# Fitting a nanobody to a charged, helical site on a DUF488 protein

A helical surface rich in lysine and arginine poses an awkward problem for a binder. Those side chains have charged tips that need water or a polar partner, but their stems are greasy. At this site on a DUF488 domain-containing protein, they are mixed with leucine, isoleucine, alanine, small hydroxyl-bearing residues and an aspartate. A nanobody (VHH) has to cover the nonpolar parts without stranding the polar groups between them.

Target sequence: MGIRIVRLGSERSPDEGPRIGTVRRPPRGVPRTEFARQNWYDLWYPNLAPSVETMKLGQQAGDAAKWQIFAKRFLAEMRQPDAARTIALLATLSHHANFSLGCYCQDESRCHRSILRTLLKDCQASILS

Starting nanobody: QVQLQESGGGLVQAGGSLRLSCAASGTIFRLYLMGWYRQAPGKEREFVATILGAEPRNYADSVKGRFTISRDNAKNTVYLQMNSLKPEDTAVYYCAVYAPSRSNPYKFTDYWGQGTQVTVSS

Co-folded model of the target and the binder:
Amino acid sequence: MGIRIVRLGSERSPDEGPRIGTVRRPPRGVPRTEFARQNWYDLWYPNLAPSVETMKLGQQAGDAAKWQIFAKRFLAEMRQPDAARTIALLATLSHHANFSLGCYCQDESRCHRSILRTLLKDCQASILS
Amino acid sequence: QVQLQESGGGLVQAGGSLRLSCAASGTIFRLYLMGWYRQAPGKEREFVATILGAEPRNYADSVKGRFTISRDNAKNTVYLQMNSLKPEDTAVYYCAVYAPSRSNPYKFTDYWGQGTQVTVSS
Repeated sequence: MGIRIVRLGSERSPDEGPRIGTVRRPPRGVPRTEFARQNWYDLWYPNLAPSVETMKLGQQAGDAAKWQIFAKRFLAEMRQPDAARTIALLATLSHHANFSLGCYCQDESRCHRSILRTLLKDCQASILS
Repeated sequence: QVQLQESGGGLVQAGGSLRLSCAASGTIFRLYLMGWYRQAPGKEREFVATILGAEPRNYADSVKGRFTISRDNAKNTVYLQMNSLKPEDTAVYYCAVYAPSRSNPYKFTDYWGQGTQVTVSS
């Protein structure tokens, strides 16, 4: 039982469970009825995505110095009560169910899902990949 | 309140190595973004390296491939291994952590150490 951290749109693992899109925008040019079939996500959950302002910093983060500023901003956002409580809830459920969290970025190391992975590990989540 | 104590600075010849340590007081350091910054005389403090948890490591271009940041969560300590040192690396090196403020657990701020001098002679 556990969480997979995935790129949205990637092939599903056999026992992945629900795919949760931690993104602020839906995939461009895809009808809503196709989101699950095309492996984007089964549930939209923007509350674990960067705010619009923080996303702008990430889009402009062409270097390591700008990335660390983005990481600070997103970390502070994820420490707010609603996000922090959701992360704790998901970490607890990960011992009893399979599901995934994802975002669109190709490189996890420069995407907010890398920060979510760390926060879930700190809450002792079962993380499969 | 978070307190940081750096050590390991000193004088070294160009091409040499140093390892900086930053011992932190507190309970949960793998959650917080920790890092190293440096300030040469007459210049602004600049980013060197950061680490979040064990995996996401991030380096300034000027040190990439020469410096390695790591942490030991059991000792609440972050390290900076500096290899192939150049005179341009001469600066005061500061350890920092981005963590909740004392007055509001949902407001984050940077906590800084006192700094340790690194001098690289040619």

All structures here are computer models, and every effect on binding is a prediction from scoring those models, not a measurement. Residues are numbered sequentially along each chain, not by an antibody scheme. Target residues are labelled as such, and all others belong to the nanobody.

In the starting model, R30 in CDR1 forms a salt bridge with target D122, and L52 in CDR2 rests against target L75, I115 and T118. Target K72 is surrounded by L33, Y37, Y98 and D110, while F108 in CDR3 covers target A76 and R79. Each variant is built on the best design so far and compared with it.

## R30H and L52Y

The variant carrying R30H and L52Y scores far below the starting design. The model cannot place it reliably, so only the old contacts offer clues. Histidine is shorter than arginine and mostly uncharged, making it a poor substitute in the salt bridge to target D122. Tyrosine may be too bulky for the space among target L75, I115 and T118. Either mutation could be responsible.

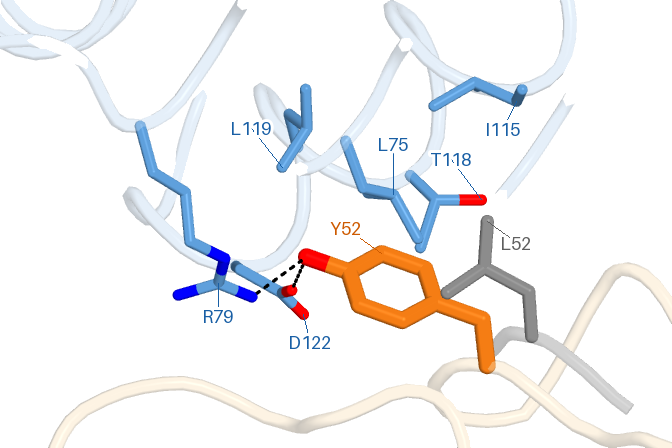
L52Y near target L75, I115 and T118, with the old side chain in gray, the new one in orange and target residues in blue. The close-ups each come from a single predicted structure, whose polar contacts are dashed; the discussion ignores those that don't recur across predictions.

## L31Y and L33P

With L31Y and L33P, both in CDR1, predicted binding is greatly reduced. The original L31 touches target R79 and D122, and L33 lies against target K72, but no dependable structure shows what their replacements do. Proline removes a backbone NH and restricts the chain where the loop joins the framework, which could distort it. The larger tyrosine may add crowding.

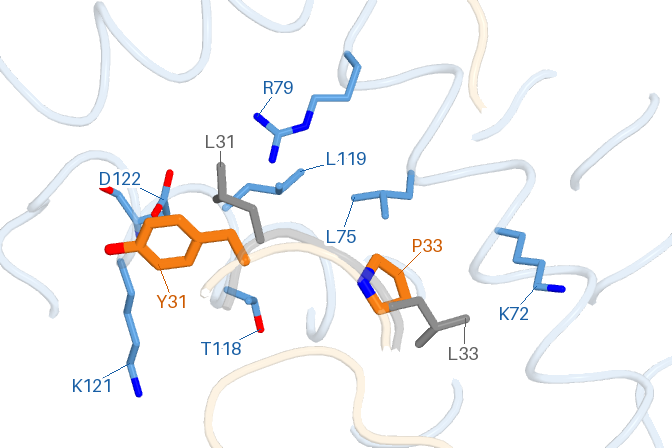
L31Y and L33P, with the variant laid onto the earlier design's pose near target K72, R79 and D122.

## Y32H and L52V

Y32H in CDR1 and L52V in CDR2 together come out behind in the prediction. Where Y32 only grazes target R79, histidine meets target L75 and L119 and hydrogen-bonds to target D122. The shorter valine, however, gives up leucine's nonpolar contacts and just brushes target A71 and T118. The salt bridge from R30 to target D122 also disappears. These losses seem to outweigh the gains.

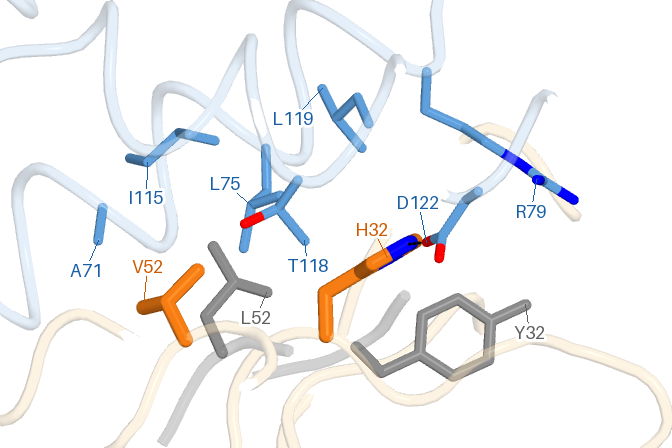
L52V and Y32H beside target A71, L75, T118, L119 and D122.

## L31M and Y98F

Pairing L31M with Y98F in CDR3 gives a design that is inferior by the score. Methionine keeps no stable hold on the target, whereas leucine reached target R79 and D122. Phenylalanine still lies against target K72 but lacks tyrosine's hydroxyl. Hydrogen bonds from Y37 to target K72 and from the Y106 backbone to target Q80 are lost, and a new one from N58 to target R110 apparently does not compensate.

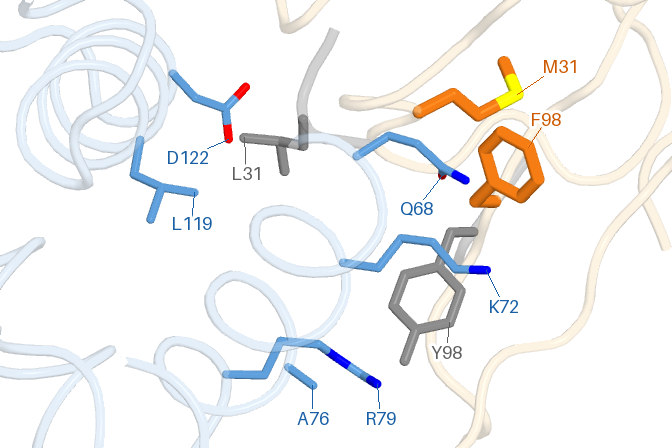
Y98F and L31M with target K72, R79 and D122.

## L52Q

On its own, L52Q scores far below the starting design. Its modelled position on the target is uncertain. Glutamine puts a polar amide where leucine met target L75, I115 and T118. An amide pays a price for leaving water, and in this setting it may find no hydrogen-bond partners to repay it.

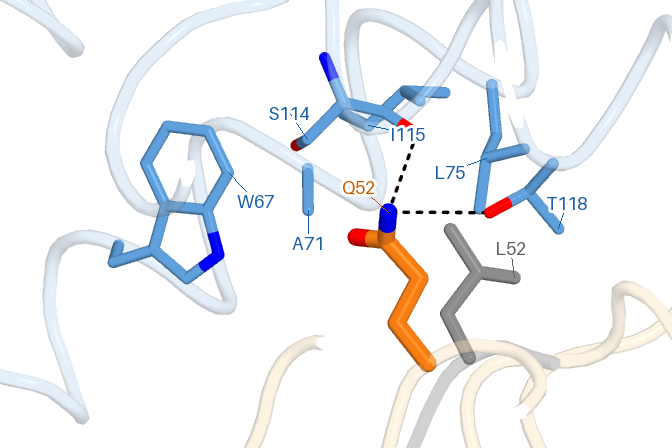
L52Q among target L75, S114, I115 and T118.

## L31V and Y98H

Predicted binding is reduced by L31V and Y98H. Valine loses leucine's contacts with target R79 and D122, while histidine stays against target K72. As with L31M and Y98F, the hydrogen bonds from Y37 to target K72 and from Y106 to target Q80 vanish. Keeping a ring at position 98 is evidently not enough in these pairs, though neither pair separates its effect from that of position 31.

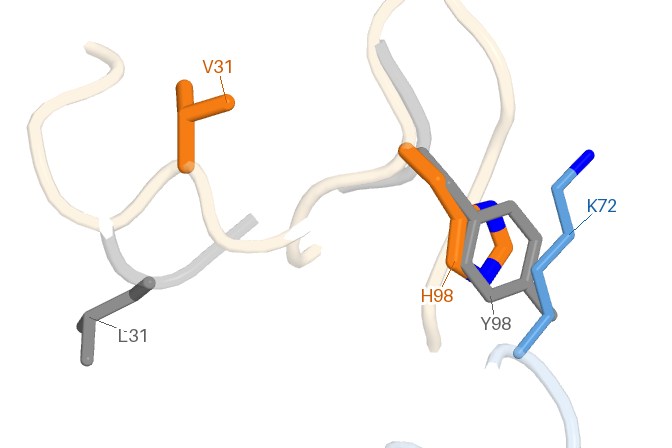
L31V and Y98H, with the old binder laid onto the new pose and target K72 drawn.

## K107R

K107R leaves predicted binding essentially unchanged. Neither side chain at this CDR3 position engages the target consistently, and both are positively charged, so the interface has little reason to respond. Lysine stays.

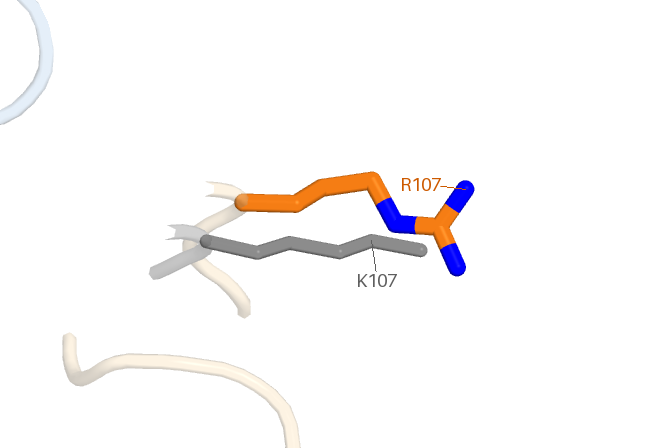
K107R, with no target residue close enough to be drawn.

## Y98L and Y106G

The CDR3 mutations Y98L and Y106G come out far behind in the prediction. No trustworthy complex emerges. Leucine removes the ring beside target K72, and glycine removes the one against target Q80 and P81. Glycine could in principle keep the backbone hydrogen bond to target Q80, but its flexibility may loosen the loop that presents it.

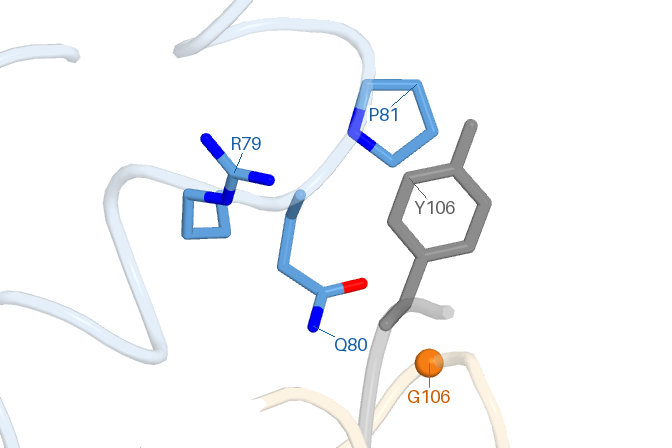
Y106G next to target R79, Q80 and P81.

## I28V and L31P

With I28V and L31P in CDR1, the variant scores about level with the starting design and is not kept. Position 28 has no lasting target contact either way. Proline trades leucine's contacts with target R79 and D122 for one with target L119. New hydrogen bonds, from Y98 to the backbone of target K72 and from the P105 backbone to target R79, may balance the exchange. Leucine is therefore not indispensable at 31.

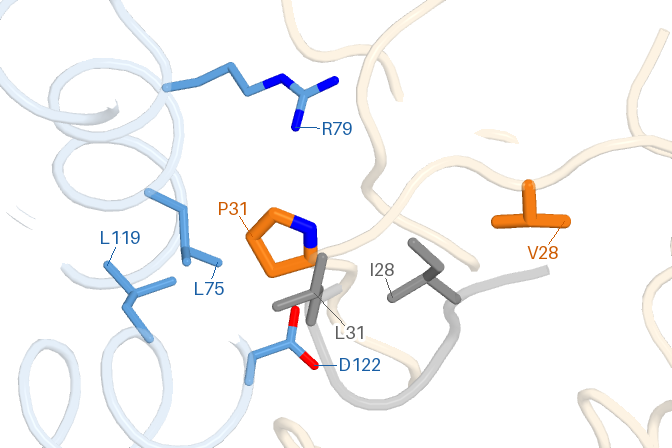
L31P and I28V with target L75, R79, L119 and D122.

## Y98N and D110S

Y98N with D110S, both in CDR3, is far inferior by the score. The model offers no convincing arrangement for it. Both original residues serve target K72: tyrosine lies along the lysine, and aspartate pairs with its charge. Small, neutral replacements probably weaken both kinds of support at once.

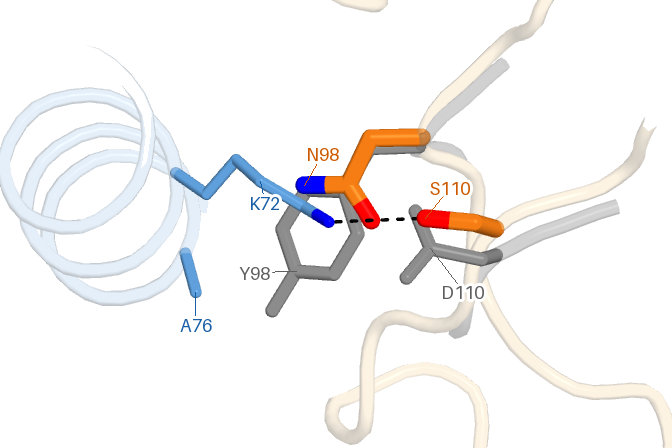
Y98N and D110S near target K72 and A76.

## L33T and G53W

Combining L33T with G53W in CDR2 sharply reduces predicted binding. The variant's pose is too uncertain to interpret. Threonine is shorter and more polar than the leucine against target K72. G53 makes only glancing contact with target T118, and a large, rigid tryptophan might not fit there. The two effects cannot be told apart.

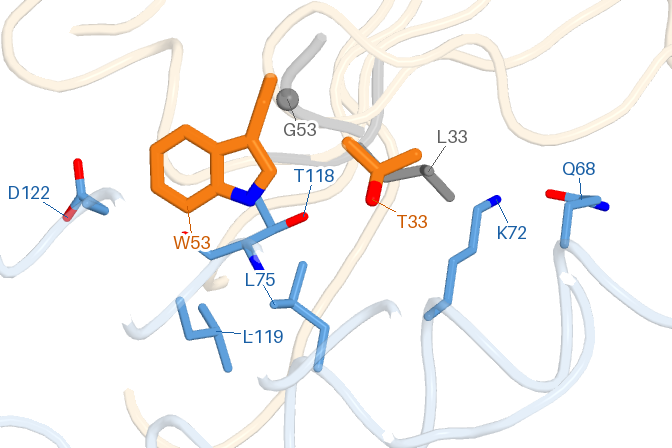
G53W and L33T, with the variant laid onto the earlier design's pose near target K72, T118 and D122.

## L33Q

L33Q alone scores far below the starting design. Glutamine gains a hydrogen bond to target Q68, but leucine's contact with target K72 is gone, as is the hydrogen bond from Y37 to that lysine. A new hydrogen bond need not be a net gain. Together with the proline and threonine variants, this suggests that position 33 needs a sizeable nonpolar side chain.

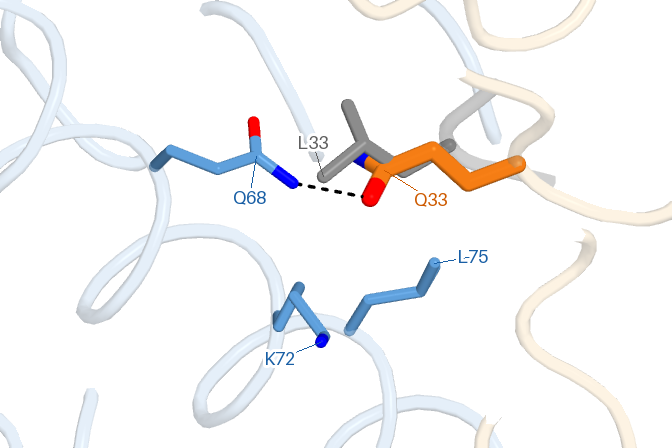
L33Q beside target Q68, K72 and L75.

## G53L and F108L

G53L and F108L come out ahead in the prediction, and this variant becomes the best design so far. L53 reaches target T118 and D122, filling space that glycine left open. L108 keeps phenylalanine's contacts with target A76 and R79 and adds target L75.

The unmutated Y32 also settles against target L75 and L119 and hydrogen-bonds to target R79, while L31 lets go of target D122 and Y106 no longer lies against target Q80. The gain plausibly reflects a closer fit over the nonpolar patch between the helices, but neither mutation can claim it alone.

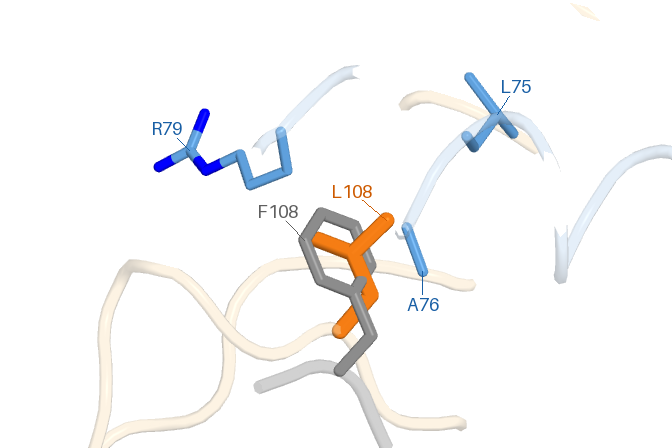
F108L with target L75, A76 and R79.

## L52Q and P56T

Added to the design with L53 and L108, L52Q and P56T in CDR2 improve predicted binding, and both are carried forward. By this stage L52 contacts only target I115. Glutamine instead hydrogen-bonds to target S114 and T118, whose hydroxyls suit its amide. T56 keeps proline's contacts with target S109 and S114. Elsewhere, L33 shifts from target K72 to target L75, and T50 takes over from Y37 in hydrogen-bonding to target Q68.

The same L52Q scored very poorly in the starting design. The earlier leucine mutations, the freer backbone at 56, or both may now let the amide reach its partners. A mutation's value depends on its surroundings.

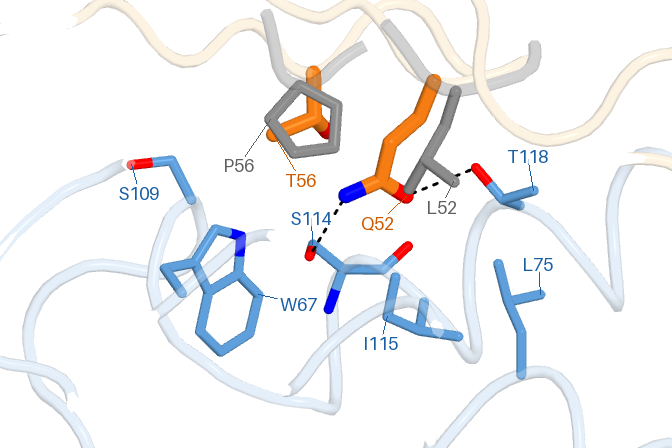
L52Q and P56T near target S109, S114, I115 and T118.

## Q52L and A54G

Q52L with A54G, again in CDR2, is inferior by the score to the best design so far. Leucine regains target L75, I115 and T118 but cannot make glutamine's hydrogen bonds. Glycine loses alanine's contacts with target R117 and T118, including a backbone hydrogen bond to the latter. Y32 also loses its hold on target L75 and D122. Restoring the nonpolar contacts does not appear to cover these costs, so Q52 and A54 stay.

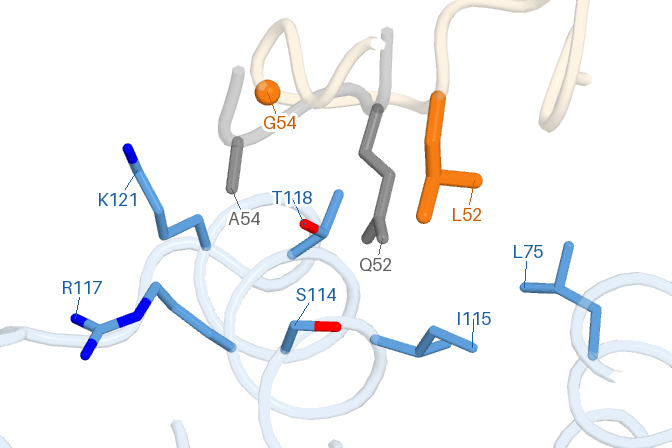
Q52L and A54G with target L75, S114, I115, R117 and T118.

## L108D

L108D scores below the best design so far. Aspartate forms a salt bridge with target R79 but gives up leucine's nonpolar contact with that residue and target L75. The hydrogen bonds from Y98 to the backbone of target K72 and from the P105 backbone to target R79 break as well. Covering the arginine's stem and the neighbouring leucine seems to be worth more than pairing with the charge, so L108 is retained.

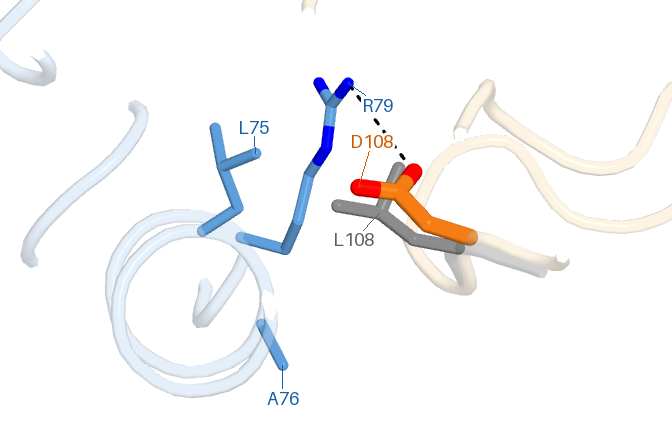
L108D beside target L75, A76 and R79.

## E55G

With E55G in CDR2, predicted binding is improved, and the mutation is kept. Neither glutamate nor glycine holds a steady contact with the target, so direct contacts do not explain the result. The neighbouring A54 does gain a contact with target K121. Glycine may let the loop turn more comfortably, though that is an inference.

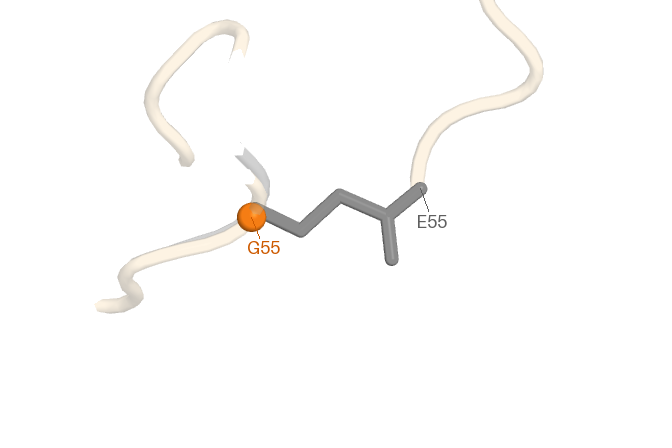
E55G, with no target residue near enough to appear.

## The best design overall

The best design carries L52Q, G53L, E55G, P56T and F108L. It scores far above the starting nanobody, and its interface is modelled with confidence.

Final nanobody: QVQLQESGGGLVQAGGSLRLSCAASGTIFRLYLMGWYRQAPGKEREFVATIQLAGTRNYADSVKGRFTISRDNAKNTVYLQMNSLKPEDTAVYYCAVYAPSRSNPYKLTDYWGQGTQVTVSS

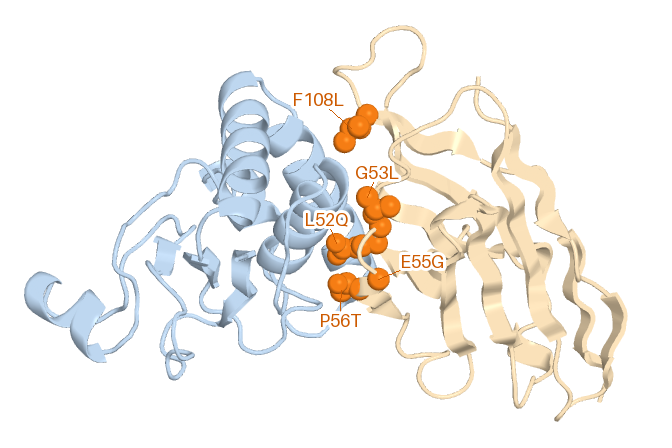
The whole final complex, with the target in pale blue, the binder in pale orange and the side chains that differ from the start as orange spheres.

## What this target wants from a binder

The predictions favor nonpolar cover over target L75 and the stem of target R79, supplied by L33, L108 and the ring of Y32, whose polar groups also hydrogen-bond to target R79 and D122. Around this patch, the favored designs keep R30 paired with target D122, and both Y98 and D110 at target K72. F47, T50 and N58 hold the edge formed by target A64 through Q68 and the loop at target S109 and R110, although these three were never varied.

Along the target helix from S114 to D122, the predictions favor a CDR2 with leucine at 53, alanine at 54, glycine at 55 and threonine at 56. Glutamine suits position 52 once it can reach target S114 and T118, whereas leucine scores better in the starting loop. Positions 28 and 107 appear to tolerate conservative changes.

The predictions argue against polar residues at 33, an acid at 108, and stripping away the partners of target K72. Variants with large aromatics at 31, 52 or 53 also score poorly, although each carries a second mutation. A new hydrogen bond or salt bridge is best judged by the contacts it displaces.